Interviewer: The binder covers a face of several strands and adjoining loops on a Staphylococcus late competence protein, possibly a single domain of it.

The target sequence is: MKLLFKNIFDKAIHENVTDVHFIPNQNKVKIKFRKKAFLVTVETIETNTYKKLLTYMKYQAGLDVSKHNAAQSGRYAYKLKQLYYLRISTLPLSLGYESCVVRIIPQYFQKQQKFKVSINYSN

The starting 77-residue minibinder is: SSEEEEVSSEEEAALRKRFARRLRKLFMKMLEELLDDDDEDEEEDRPVYRAHVNQSLPSMSVAELAEALRILEAAQQ

Folding the sequences together gives this model.
Amino acid sequence: MKLLFKNIFDKAIHENVTDVHFIPNQNKVKIKFRKKAFLVTVETIETNTYKKLLTYMKYQAGLDVSKHNAAQSGRYAYKLKQLYYLRISTLPLSLGYESCVVRIIPQYFQKQQKFKVSINYSN
Amino acid sequence: SSEEEEVSSEEEAALRKRFARRLRKLFMKMLEELLDDDDEDEEEDRPVYRAHVNQSLPSMSVAELAEALRILEAAQQ
């Protein structure tokens, strides 16, 4: 599951996606990327694959992996070239399984580099 | 069981009703954005999603509704 997670979220980060939606549809789960005003379906995975991926995400974000009928939200610090906080949220309002939305929130590595060049304040 | 928390129970019921109404509204709006009109599977599923939401909301606690609202409202920012 770690490799599948990495493939989805590295692509999302590279494409400047703000939100990744996992939308169950009984037997399949559609993965959609929000790019500004647009949602684009980028992949469809099997529900059993999604269940494993969602368990991985819940564990990383400190969510209750056994709860499927309640909305939950947590944060996962994801390191790529810079640090991103992934706000991982689940909703029990979907077909066949709970849905998930992940907001990608960049941490300011650029501000850390800016502090190395500028003493304390950059403005 | 006694109604020893009558004030808290009335406040909870009022909040629950308010949160459920708003959550349904936001979720229906989200479904409209998430589901592609040109995708037959998604269009066939739209009324089933709506039915599932209507069945699920009455069983949610105030805390569950509030958390779901935070998730959906954050997605709209």

How do they meet?

Designer: Binder helices 1 and 2 flank the target's L93–L95 loop and reach toward its K30, K32 and R34, while helix 3 lies by target A71 and R103. Every structure and binding verdict here is computed, not measured.

Interviewer: Is E33->D with A74->Q a downgrade from the start?

Designer: No, a predicted upgrade, and it becomes the parent sequence. In helix 1, the shorter D33 keeps the salt bridge to target R34. In helix 3, Q74 rests against target R87, which alanine only brushed. That added reach may help, though neither substitution is isolated.

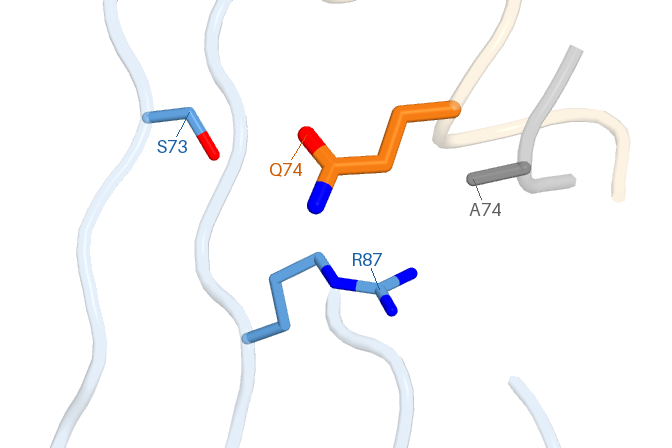
A74->Q near target S73 and R87, with the old side chain gray, the new orange and target residues blue. Here and below, any dashes link polar atoms that lie close in one sampled model; the text goes by what most predictions agree on, which may be fewer bonds.

Interviewer: Do V48->N, Y49->F, H52->S and I71->V strengthen, weaken or preserve binding?

Designer: Weaken it greatly, by this estimate, leaving no reliable pose. The first three positions, in helix 2, held the target's L93–L95 loop, with Y49 also hydrogen-bonding to target P24's backbone. I71 lay along target A71–S73. Any of these could matter.

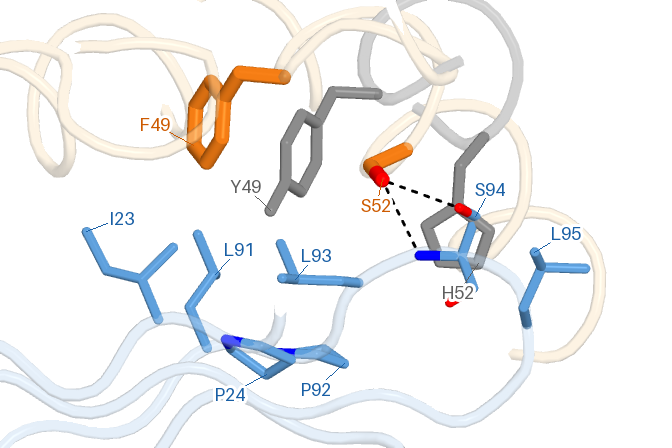
H52->S and Y49->F near target I23, P24 and L91–L95.

Interviewer: With E42->V and A68->G, is binding tightened or loosened?

Designer: Much loosened in the prediction, and the binder sits differently. Valine cannot replace helix 2's salt bridges from E42 to target K30 and K32. Glycine may also destabilize helix 3, where A68 grazed target A71 and L91.

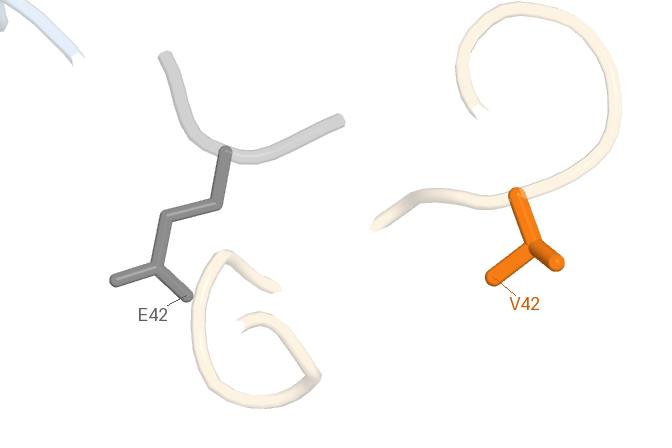
E42->V, with the two binders superimposed.

Interviewer: Would D33->E with I71->L be a downgrade?

Designer: Yes, a large predicted one, with no dependable pose. Glutamate at 33 already paired with target R34 in the starting design, so I suspect leucine's different branching fits poorly along target A71–S73.

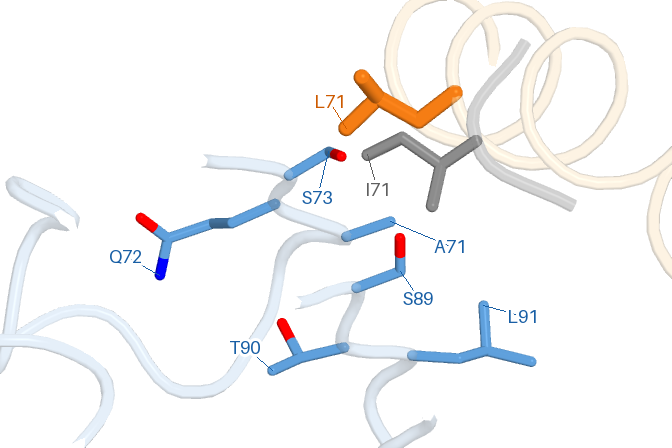
I71->L near target A71–S73 and S89–L91.

Interviewer: What is your estimate for E64->Q?

Designer: Predicted binding is preserved, and the parent sequence stays. This helix 3 position goes from no lasting contact to skimming target N69 and A70, and binder Y49 picks up target S94, without apparent benefit.

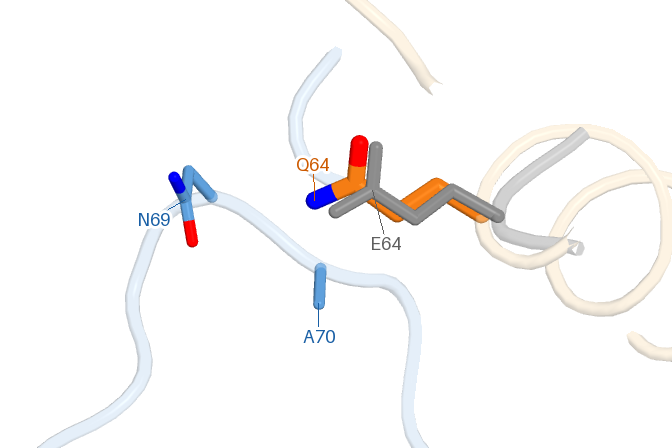
E64->Q near target N69 and A70.

Interviewer: Does H52->S alone tighten or loosen binding?

Designer: Seemingly neither, as modelled, so it is not kept. Serine gives up the ring's packing on target L93–L95 but retains the hydrogen bond to target S94's backbone, which may suffice here.

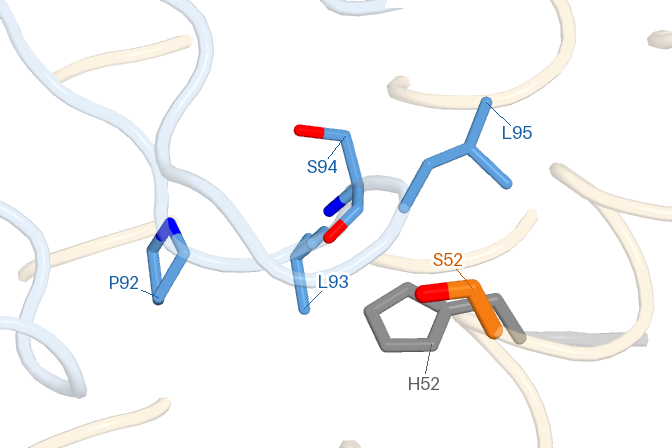
H52->S near target P92–L95.

Interviewer: Are L35->I, D36->S, L57->W and Q77->R a step down?

Designer: Yes, a predicted downgrade. In the binder's loop, I35 still grazes target K32, while S36 does not. W57 in helix 2 gains target L91 and P92's backbone, and binder F27 and Y49 find new contacts. But binder M30 loses target L91, V48 loses target L95, and the hydrogen bonds from Y49 to target P24 and from position 77 to target R103 disappear. The gains apparently do not repay the losses.

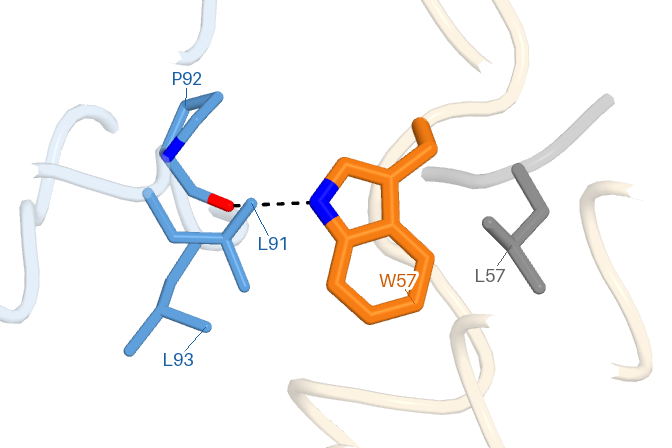
L57->W near target L91–L93.

Interviewer: Does M60->Q strengthen, weaken or preserve binding?

Designer: Weakens it sharply, by this estimate, with no credible pose. This loop methionine had no stable target contact, so the interface offers no explanation. It may support the binder's own fold.

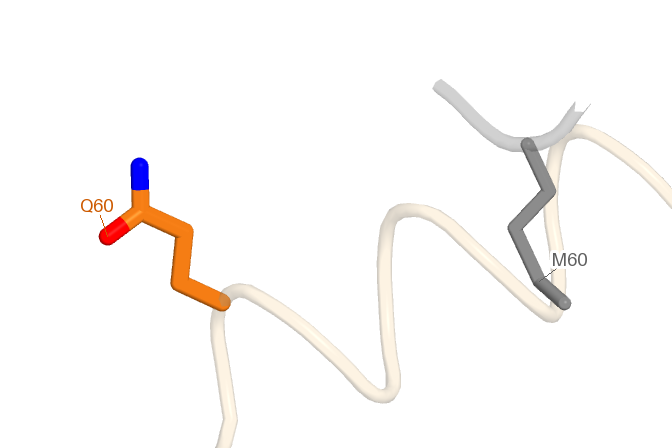
M60->Q, overlaid on the parent sequence's pose.

Interviewer: Tighter or looser with Y49->R and L72->A?

Designer: Far looser, by the look of the prediction, which finds no settled pose. Arginine replaces an aromatic ring against target L95, and alanine shrinks a helix 3 leucine that only skimmed target L91 but might brace the binder.

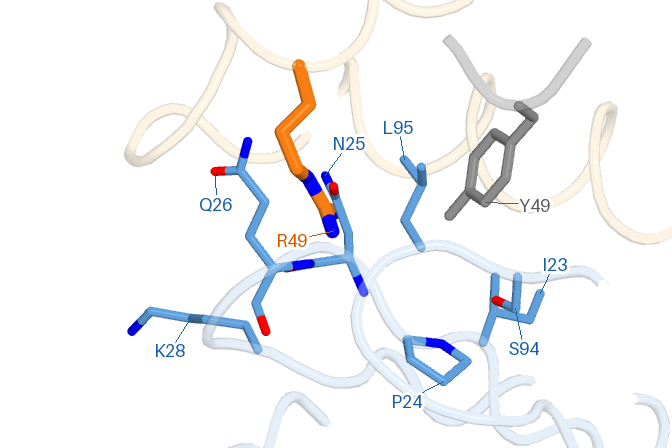
Y49->R overlaid on the parent sequence's pose, near target I23–Q26, S94 and L95.

Interviewer: Should L23->R with L57->H count as a downgrade?

Designer: Yes, a severe predicted one, without a trustworthy pose. L23 in helix 1 pressed on target L93, and L57 touched it lightly. Charged or polar groups probably make poor neighbors for that leucine.

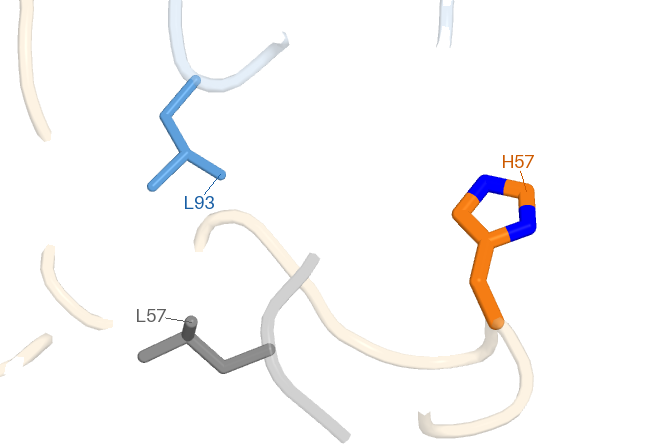
L57->H overlaid on the parent sequence's pose, near target L93.

Interviewer: Your estimate for F27->M, D45->Y, Y49->F and H52->W?

Designer: Much weaker predicted binding, and no convincing pose. F27 met target L93, and D45 hydrogen-bonded to target N25. Position 49 also loses its hydroxyl, while 52 grows bulkier beside the target's loop. The effects cannot be separated.

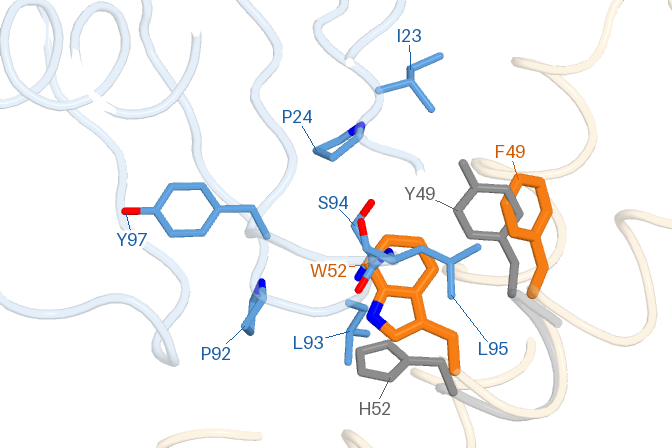
H52->W and Y49->F overlaid on the parent sequence's pose, near target I23, P24 and P92–L95.

Interviewer: Do D37->Q, S59->R and E64->Q tighten or loosen binding?

Designer: They tighten it, as modelled, giving a new parent sequence. Loop position 37 and helix 2 position 59 hold no target contact before or after. Q64 brushes target N69 and A70, and binder Y49 gains target S94, but that also happens with E64->Q alone, to no benefit. The contacts leave the gain unexplained, though the binder does become less negative.

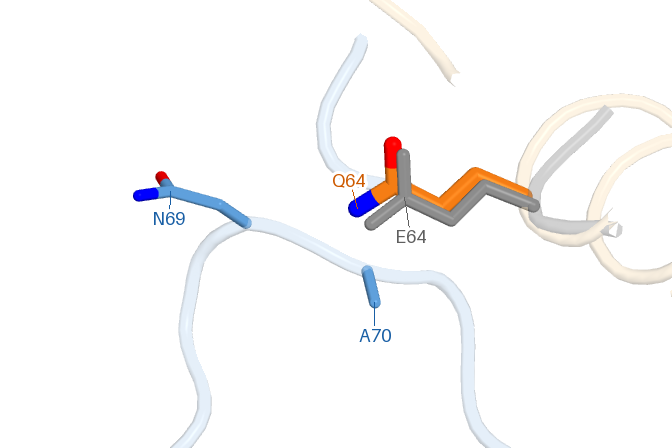
E64->Q beside target N69 and A70.

Interviewer: Is H52->S a downgrade from this parent sequence?

Designer: Yes, a predicted downgrade. Serine now touches only target L95, without the hydrogen bond to target S94, and binder M30 loses target L91. Serine seems tolerable only while that bond survives.

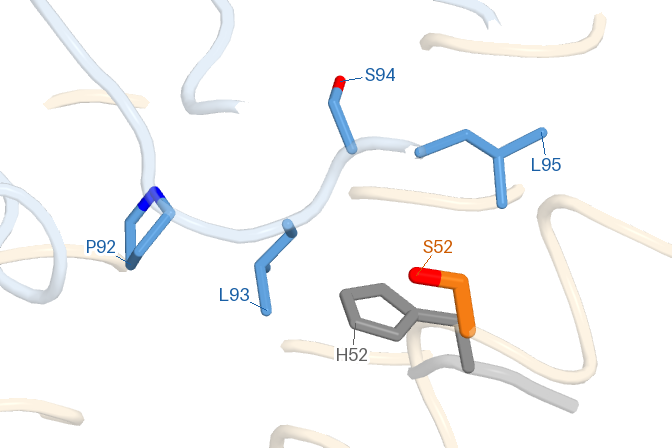
H52->S beside target P92–L95.

Interviewer: Do E42->Q, Y49->K, H52->F and L57->R strengthen, weaken or preserve binding?

Designer: Weaken it greatly, by this estimate. The pose changes, and none of these positions keeps a lasting contact. Removing the charge facing target K30 and K32 while adding charges beside target L93 and L95 plausibly undermines both patches.

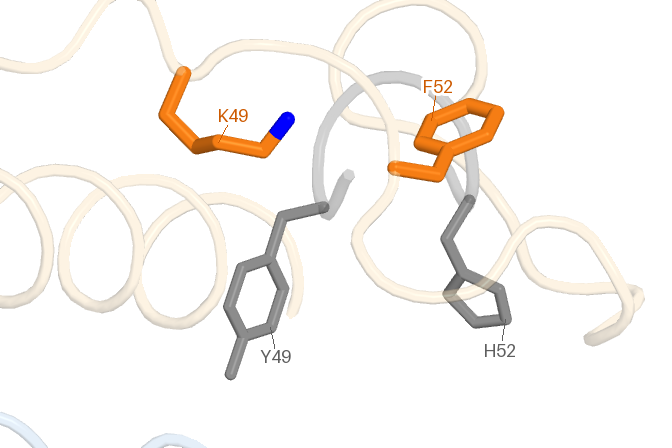
Y49->K and H52->F, with the two binders superimposed.

Interviewer: Tighter or looser with D41->Y, A68->I and Q74->S?

Designer: Far looser in the prediction, with no reliable pose. D41 in helix 2 had no persistent contact. Isoleucine may crowd the space by target A71 and L91, and serine may fall short of target R87, where Q74 packed and made a backbone hydrogen bond.

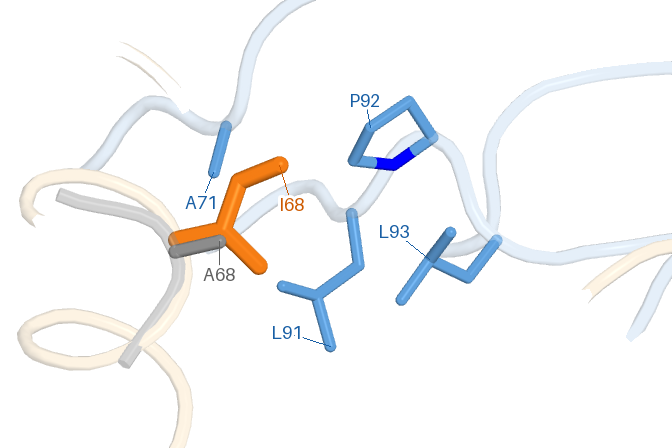
A68->I overlaid on the parent sequence's pose, near target A71 and L91–L93.

Interviewer: Is D33->L with L35->W a downgrade?

Designer: Yes, a large predicted one, and the pose is uncertain. Leucine cannot form D33's salt bridge with target R34, and tryptophan adds bulk where L35 just reached target K32. Either could be responsible.

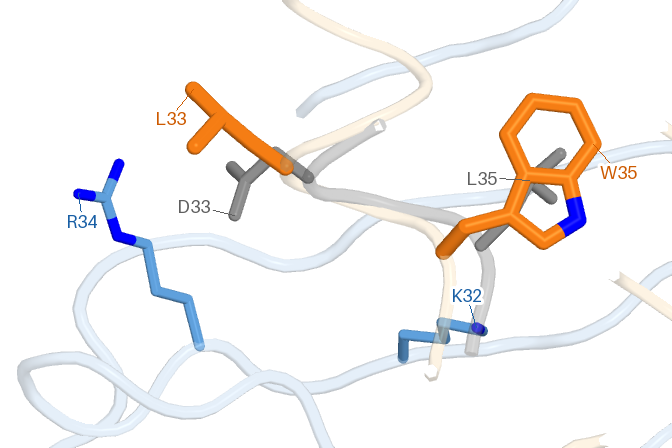
D33->L and L35->W near target K32 and R34.

Interviewer: What do you estimate for Q64->W, L72->E and Q77->P?

Designer: Much weaker predicted binding, with no dependable pose. Tryptophan adds bulk by target N69 and A70, and glutamate puts charge near target L91. Proline, lacking a backbone NH, could disrupt position 77's hydrogen bond with target R103.

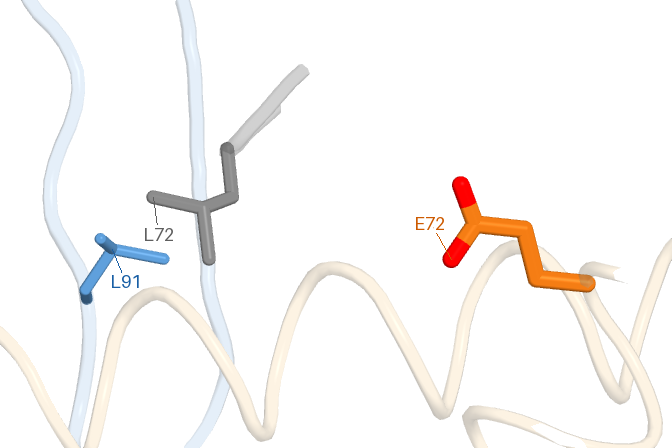
L72->E overlaid on the parent sequence's pose, near target L91.

Interviewer: Does A75->I tighten or loosen binding?

Designer: Tightens it, as modelled, and it joins the parent sequence. This helix 3 position keeps its backbone hydrogen bond with target R103 and now nestles against target S89, L91 and V101, apparently filling a largely nonpolar patch that alanine left open. Binder E42 stops packing on target K30 but keeps its salt bridges.

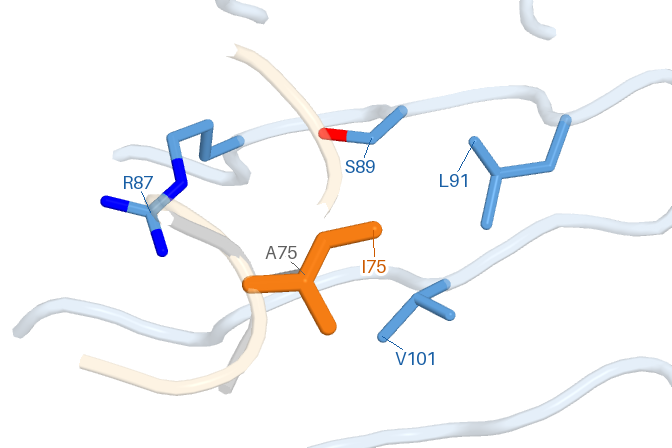
A75->I near target R87, S89, L91 and V101.

Interviewer: Are A20->Q, L34->I, V48->R and E67->Q a downgrade?

Designer: No, a predicted upgrade, and all are kept. In helix 1, position 20 stays clear of the target, while I34 loses target H21 but retains target I23, L39 and the backbone hydrogen bond with target K32. R48 still meets target L95, presumably through its hydrocarbon stem. Q67 in helix 3 sits more firmly on target A71. Binder Y49 loses its bond to target P24, so that bond looks dispensable here. No single substitution can take the credit.

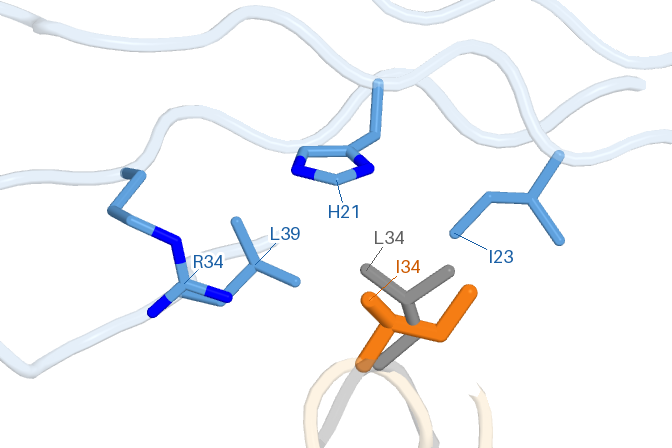
L34->I near target H21, I23, R34 and L39.

Interviewer: Which design is best overall?

Designer: That one, predicted to bind far better than the start, with a confidently modelled interface.

Its sequence is: SSEEEEVSSEEEAALRKRFQRRLRKLFMKMLEDILDQDDEDEEEDRPRYRAHVNQSLPRMSVAQLAQALRILEQIQQ

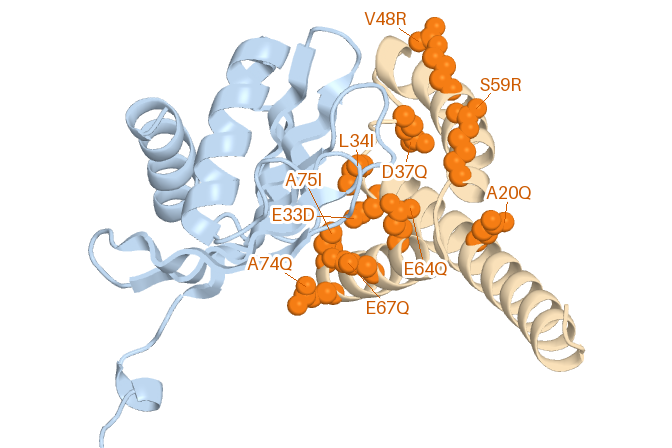
The whole final complex, target pale blue and binder pale orange, with side chains that differ from the start as orange spheres.

Interviewer: What does this target want from a binder?

Designer: The predictions favor nonpolar cover for the target's L91, L93 and L95, supplied by binder L23, F27, M30, Y49 and the stem of R48, with H52 bonding to target S94's backbone. They favor acids at binder 33, 39 and 42, facing target R34, K30 and K32, and D45 toward target N25. Branched hydrophobic side chains suit 34, against target I23 and L39, and 71, along target A71–S73. Glutamines at 67 and 74 reach target A71 and R87. The clearest single gain is isoleucine at 75, against target S89, L91 and V101.

They disfavor glutamine in place of binder M60, and serine at 52 is unreliable. More tentatively, since these come with other substitutions, avoid removing the acids at 33 and 42, placing charge at 23, 49 or 72, or changing the small alanine at 68.